Side-chain replacements in a minibinder against a PilT protein-like protein

The target, a PilT protein-like protein from Methanospirillum: MKAFFDSNIFLYHLTGNYSLASEYIEKVEMGIIQGYINDIVYSEVILGFLRAQTQLSSKRIREKLPYISIDSDDLQDLFSIFINLPSHSGSYIFQIMNTYHLMPHDALIAASCKQYGLGKIVTNDSDFSRVDFLEIINPPIQES

The starting binder, 63 residues long: MSLIFLMRLARKAKSEEELEEIERYAEEYYAEFEEIAPGNEYAEKKFGKTYRELMRLLEKARQ

Here is the predicted structure of the unmutated complex.
């Protein structure tokens, strides 16, 4: 099965909701799921890792960046099991935004899925339910 | 327990007891994988690569 992985799955993993995300990471490790990301997800996961490592907000990370030692081994391991899709980022974004009314970040994710023929996305973001070519795979995180 | 998480634990482990526990979880997971993916060359290559990385980290941590 091929699926795109949204950045919030990794952010739950990094911020202590680990058990809820680990099933899907295990499925990627075992080859049951061929997991895909793009540079948007890559960038957000790195930032989420820095927040978890430093216990700082994004604003404070920006201020202290020259003094932060990045322990990249854990990130490199995590990314190594996923396929990072090259982006032709201008092709689909405005069509996606106009059709599905997504914020640019989510529109770039949906555009990558369309460009590479990926019909499944692992996410807890309900905004993707508007996208008629995507099936949302929603991991059991928590229900209020 | 995912191999990626076990590798993170292996890098932070401070005792032989912790390393032995990580190794036990890894072996249990490998046994589960063997039940699920027999003869799947893609899965065997993918899982095996990450599993060997973990075993290398555990060996290095014992030095």
């Amino acid at each position: 099965m091929k699926a795109f992985f949204d950045s919030n799955i990794f952010l739950y993993h990094l911020t202590g909701n680990y058990s809820l995300a680990s099933e899907y990471i295990e499925k990627v490790e075992m080859g049951i799921i061929q997991g895909y990301i793009n540079d948007i997800v890559y960038s957000e996961v790195i930032l989420g890792f820095l927040r978890a490592q430093t216990q700082l907000s994004s604003k404070r990370i920006r201020e202290k960046l020259p003094y932060i030692s990045i322990d990249s081994d854990d990130l490199q391991d995590l990314f190594s099991i996923f396929i990072n899709l090259p982006s032709h980022s201008g092709s689909y974004i405005f069509q996606i935004m106009n059709t599905y009314h997504l914020m640019p970040h989510d529109a770039l994710i949906a555009a990558s899925c369309k460009q590479y023929g990926l019909g499944k996305i692992v996410t807890n973001d309900s905004d993707f339910s508007r996208v008629d070519f995507l099936e949302i795979i929603n991991p059991p995180i928590q229900e209020s | 327990m995912s191999l990626i998480f076990l590798m993170r634990l292996a890098r932070k482990a401070k005792s032989e007891e912790e390393l032995e526990e990580i190794e036990r979880y890894a072996e249990e997971y490998y046994a589960e994988f063997e039940e699920i993916a027999p003869g799947n060359e893609y899965a065997e290559k993918k899982f095996g690569k990450t599993y060997r990385e973990l075993m290398r980290l555990l060996e290095k941590a014992r030095q």

The site on the target is largely helical. It includes Y18, a stretch from I25 to Q34 containing the acidic E26 and E29, and a helix where D73, D74 and D77 lie beside the hydrophobic L78 and I81. The binder meets it with three helices and a short N-terminal loop. All structures and binding effects here are computed, and none is measured. Each mutant is made from the best design so far and compared with it.

What happens with L to H at position 3, I to M at position 36 and F to G at position 47?

Prediction: The mutant comes out far behind, with no reliable binding pose. In the starting binder, L3 in the first helix lies against target E29, I36 in the second only grazes target M30 and I32, and F47 in the third rests on M30. Losing hydrophobic bulk may matter, but no single replacement can be blamed.

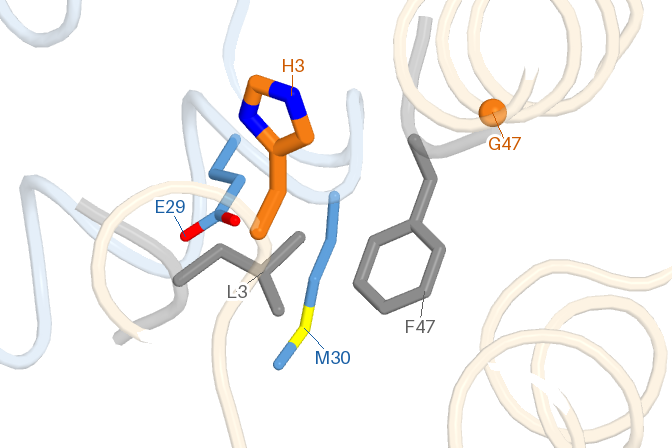
L to H at position 3 and F to G at position 47 near target E29 and M30, with old side chains gray, new ones orange and target residues blue. Dashes in these pictures mark polar contacts in a single prediction; a bond that most other predictions lack is treated as absent in the text.

How does the binder fare with A to K at position 43, K to N at position 46 and F to V at position 47?

Prediction: It falls far behind and finds no convincing pose. All three positions are in the third helix, where A43 touches target G31, F47 touches target M30, and K46 lies against target V28 and I81, hydrogen bonding to the I81 backbone. Crowding at G31 or lost packing could each contribute.

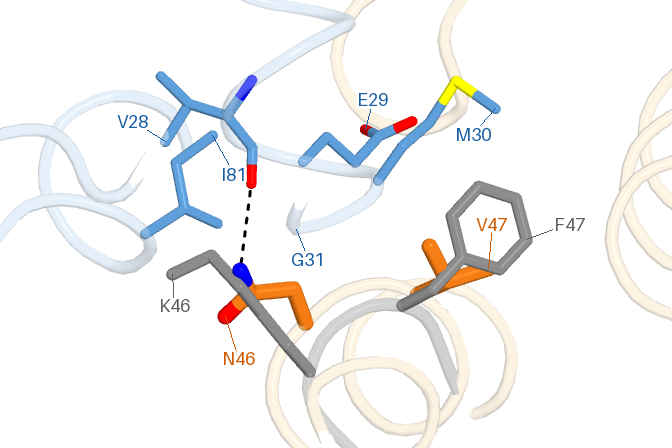
K to N at position 46 and F to V at position 47, with target V28, E29, M30, G31 and I81.

What does F to R at position 47 do alone?

Prediction: This too lands far behind, without a dependable pose. A charged, flexible arginine is probably a poor substitute for the nonpolar ring against target M30, even with acidic E29 nearby.

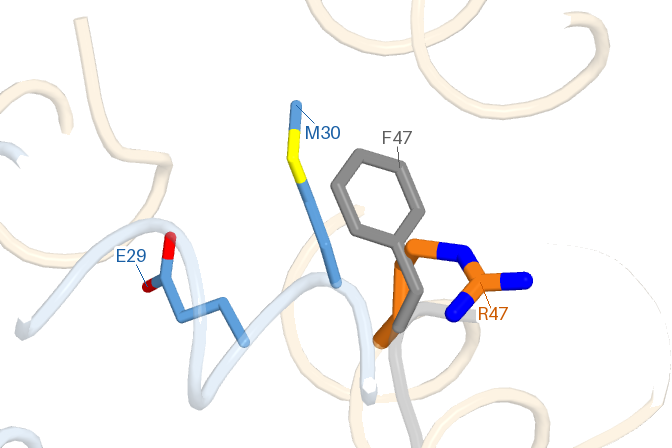
F to R at position 47, beside target E29 and M30.

What follows from S to R at position 2, I to L at position 4 and M to H at position 7?

Prediction: The mutant comes out behind. In the binder's loop, R2 forms a salt bridge with target E26 but gives up serine's hydrogen bond to target Y18. In the first helix, L4 still touches target D77 but loses isoleucine's packing on L78 and I81, which binder M1 now reaches. H7 lacks methionine's steady contact with target D77. The losses seem to outweigh the new charge pair.

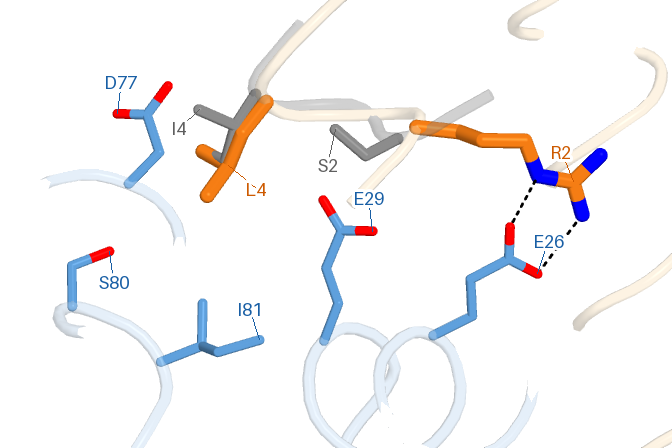
I to L at position 4 and S to R at position 2, with the old binder laid onto the new pose near target E26, E29, D77, S80 and I81.

What is the effect of K to I at position 46?

Prediction: This mutant comes out far ahead and becomes the best design so far. Isoleucine gives up lysine's contact with target V28 and its hydrogen bond to the I81 backbone, packing instead against target E29 and I81. Binder S2 gains contact with target I25, and binder I4 with H13 and I25, though binder R11 loses its salt bridge to target D74. A branched hydrophobic side chain plausibly seats the binder more snugly.

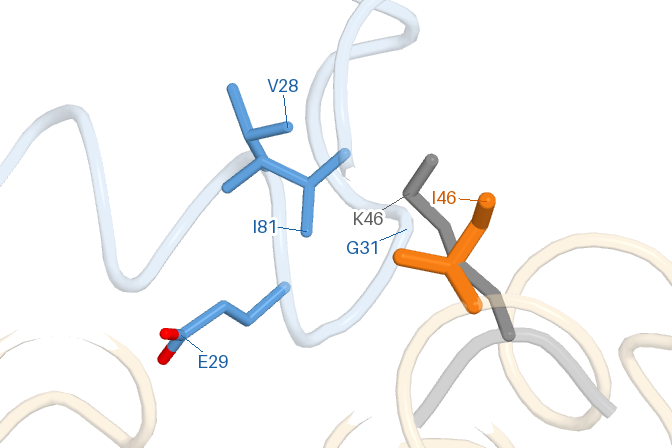
K to I at position 46, among target V28, E29, G31 and I81.

With I46 in place, what about I to T at position 4?

Prediction: The design drops far behind, and no pose is reliable. Binder I4 lies among target H13, I25, D77, L78 and I81. Threonine is also branched, but is smaller and polar, so it probably fills this largely hydrophobic patch badly.

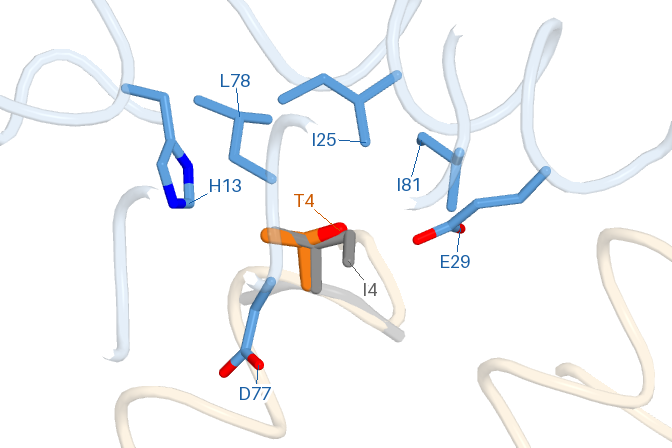
I to T at position 4, laid onto the earlier pose among target H13, I25, E29, D77, L78 and I81.

How do L to V at position 3, R to Y at position 8 and Y to F at position 42 work together?

Prediction: They leave the mutant far behind. V3 keeps leucine's contacts with target E29, while F42 in the third helix keeps target Q34 and trades G31 for I83. In the first helix, Y8 still touches target Y18 and D74, but loses arginine's salt bridge to D74 and its hydrogen bonds to the H13 and L14 backbone. That lost network is a likely cause, although it is not tested separately.

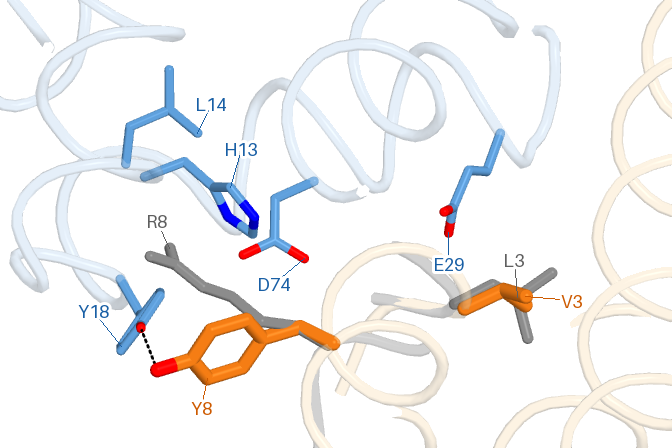
R to Y at position 8 and L to V at position 3, with target H13, L14, Y18, E29 and D74.

Where does F to L at position 5 leave the design?

Prediction: It comes out ahead, and L5 joins I46 in the best design so far. Both side chains pack against target Y18 from the first helix, so the contacts do not explain the gain. The smaller leucine may simply fit more easily.

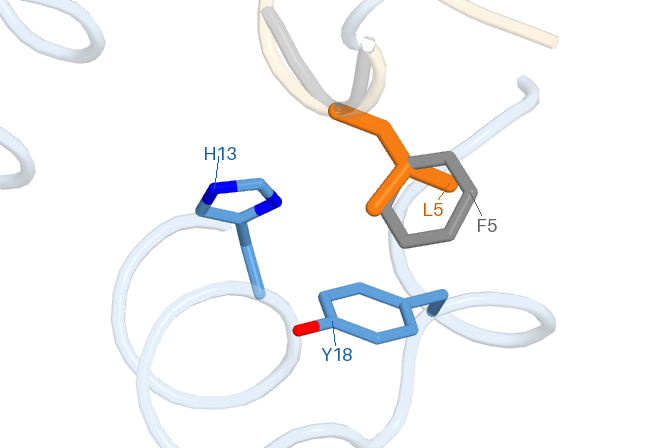
F to L at position 5, beside target H13 and Y18.

What comes of S to N at position 2?

Prediction: The mutant finishes far behind. Asparagine touches target I25 just as serine does. Binder R8 stops packing on target Y18, and binder R11 regains its salt bridge to target D74, but these small shifts hardly account for so large a drop.

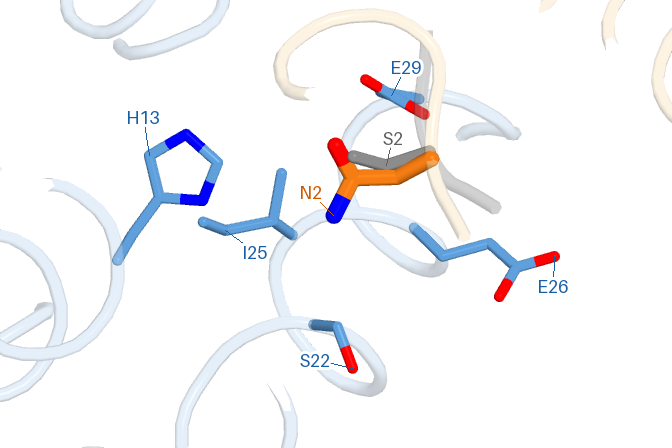
S to N at position 2, near target H13, S22, I25, E26 and E29.

How does F to L at position 33 turn out?

Prediction: Here the design is far behind. Leucine still meets target M30 from the second helix, but neighboring binder I36 loses its contact with M30. The larger ring may be needed to organize the packing around that methionine.

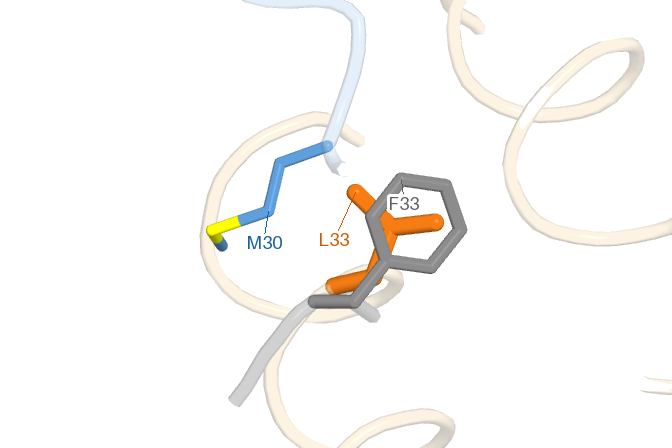
F to L at position 33, against target M30.

What happens with M to V at position 7, E to M at position 32 and F to I at position 33?

Prediction: The combination falls far behind, with no trustworthy pose. Beforehand, binder M7 lies against target D77, binder E32 only brushes target M30, and binder F33 packs on it. Losing the ring at position 33 again is suggestive, but the other replacements may share the cost.

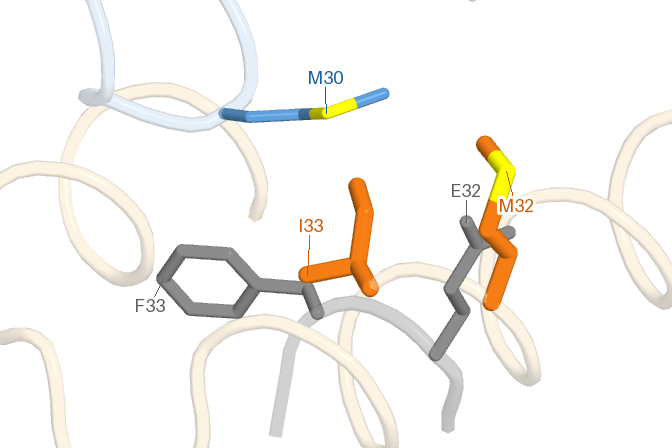
E to M at position 32 and F to I at position 33, near target M30.

What about I to V at position 4, R to K at position 8 and F to Y at position 47?

Prediction: Though chemically conservative, these put the mutant far behind and leave its pose uncertain. Valine offers less bulk to target I25, L78 and I81. Lysine keeps the charge that suits target D74 but lacks arginine's broad hydrogen-bonding head. Tyrosine adds a hydroxyl to a ring that now lies against target E29. Any of these could be responsible.

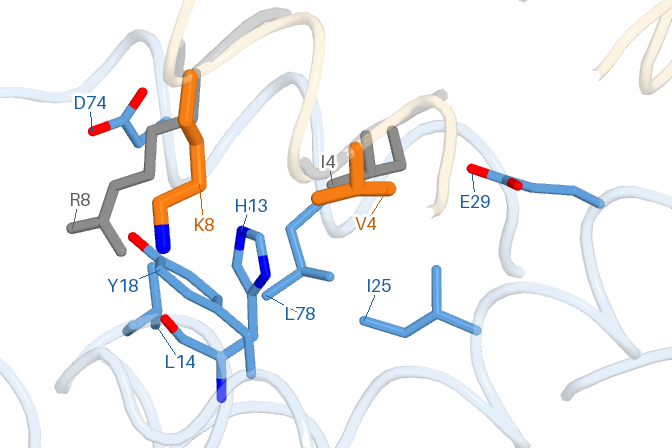
I to V at position 4 and R to K at position 8, laid onto the earlier pose with target H13, L14, Y18, I25, E29, D74 and L78.

What does L to R at position 3 do?

Prediction: The result is far behind, with no credible pose. Binder L3 packs on target E29 and hydrogen bonds to it through the backbone. Arginine might seem a natural partner for glutamate, but this position apparently favors nonpolar packing over a long, charged side chain.

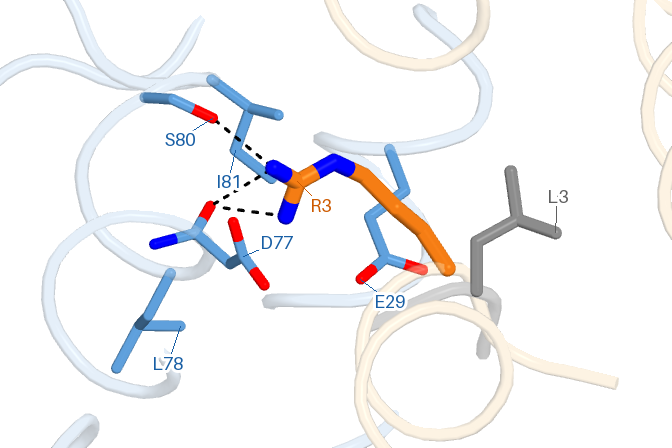
L to R at position 3, near target E29, D77, L78, S80 and I81.

How does I to V at position 46 compare?

Prediction: Valine comes out behind. It keeps the contacts with target E29 and I81, but with one carbon fewer it may fill the space less well. Binder E53 also comes close to the like-charged target D77, which could offset new contacts between binder R11 and target D74 and between binder F47 and target M30.

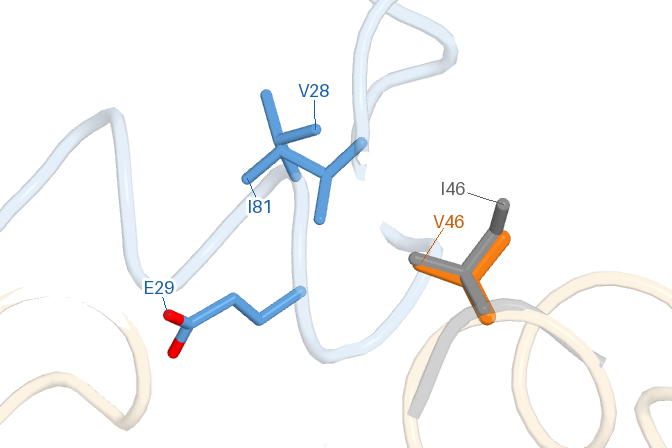
I to V at position 46, with target V28, E29 and I81.

What is the effect of R to N at position 11?

Prediction: This sends the design far behind, without a reliable pose. From the first helix, R11 forms salt bridges with target D73 and D77. Short, neutral asparagine cannot make them, which probably explains the loss.

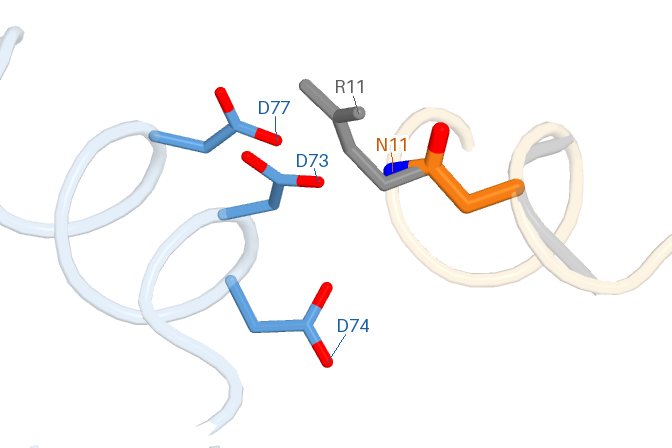
R to N at position 11, laid onto the earlier pose beside target D73, D74 and D77.

What follows from S to N at position 2, Y to Q at position 29 and E to K at position 32?

Prediction: The mutant comes out ahead, and all three replacements enter the best design so far. Each engages target E26: N2 packs against it, Q29 hydrogen bonds to it, and K32 forms a salt bridge with it while also touching target M30. Binder F47 gains a backbone hydrogen bond with target E29. Lost contacts include those of binder Y29 with target E29 and M30, and of binder I4 with target H13 and D77. Since N2 alone fares badly, its effect seems to depend on its neighbors or to be outweighed by them.

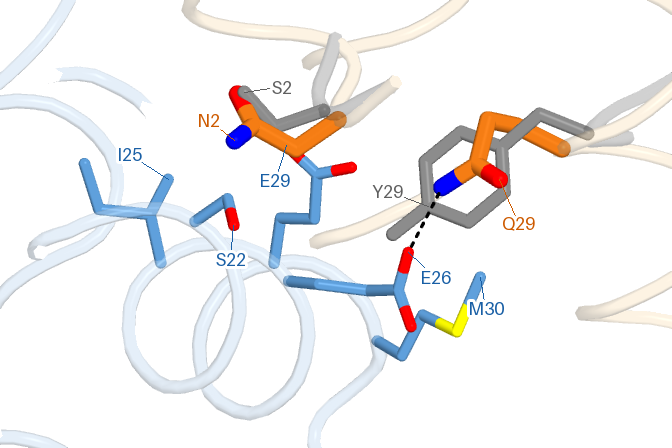
S to N at position 2 and Y to Q at position 29, with target S22, I25, E26, E29 and M30.

In that design, what does K to E at position 32 do?

Prediction: The reversal comes out far behind. Glutamate still touches target M30, but the salt bridge with target E26 gives way to two negative charges close together. This isolates position 32 and suggests that K32 is important to the preceding gain.

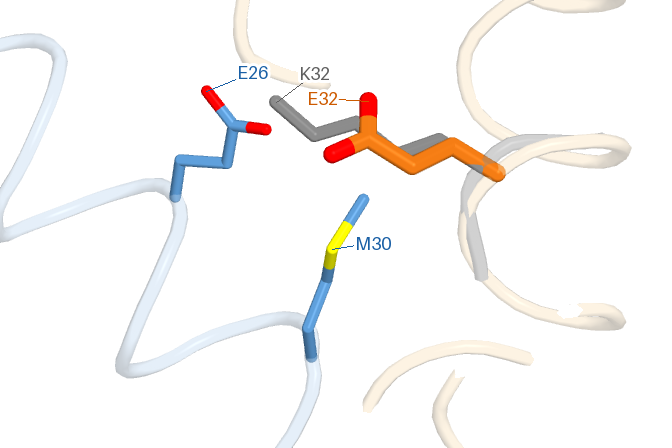
K to E at position 32, beside target E26 and M30.

The best design overall carries N2, L5, Q29, K32 and I46. It comes out far ahead of the start in the prediction, with a confidently modelled interface.

Its sequence: MNLILLMRLARKAKSEEELEEIERYAEEQYAKFEEIAPGNEYAEKIFGKTYRELMRLLEKARQ

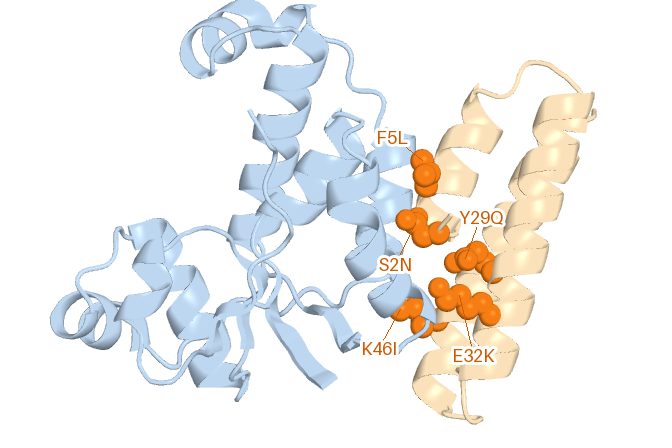
The final complex, with the target pale blue, the binder pale orange and the side chains that differ from the start as orange spheres.

Against this target, the predictions favor well-fitted hydrophobic side chains flanked by positive charges. For packing, they favor isoleucine at binder position 4 against target I25, L78 and I81, isoleucine at 46 against target I81, leucine at 3 against target E29, leucine at 5 against target Y18, and phenylalanine at 33 and 47 around target M30. For charge, they favor binder R11 at target D73 and D77, binder K32 at target E26 and, less directly tested, binder R8 at target D74 and the nearby backbone. They argue against smaller side chains at binder positions 33 and 46, threonine at 4, arginine at 3 or 47, a short neutral residue at 11, an acid facing target E26, and asparagine at 2 introduced on its own.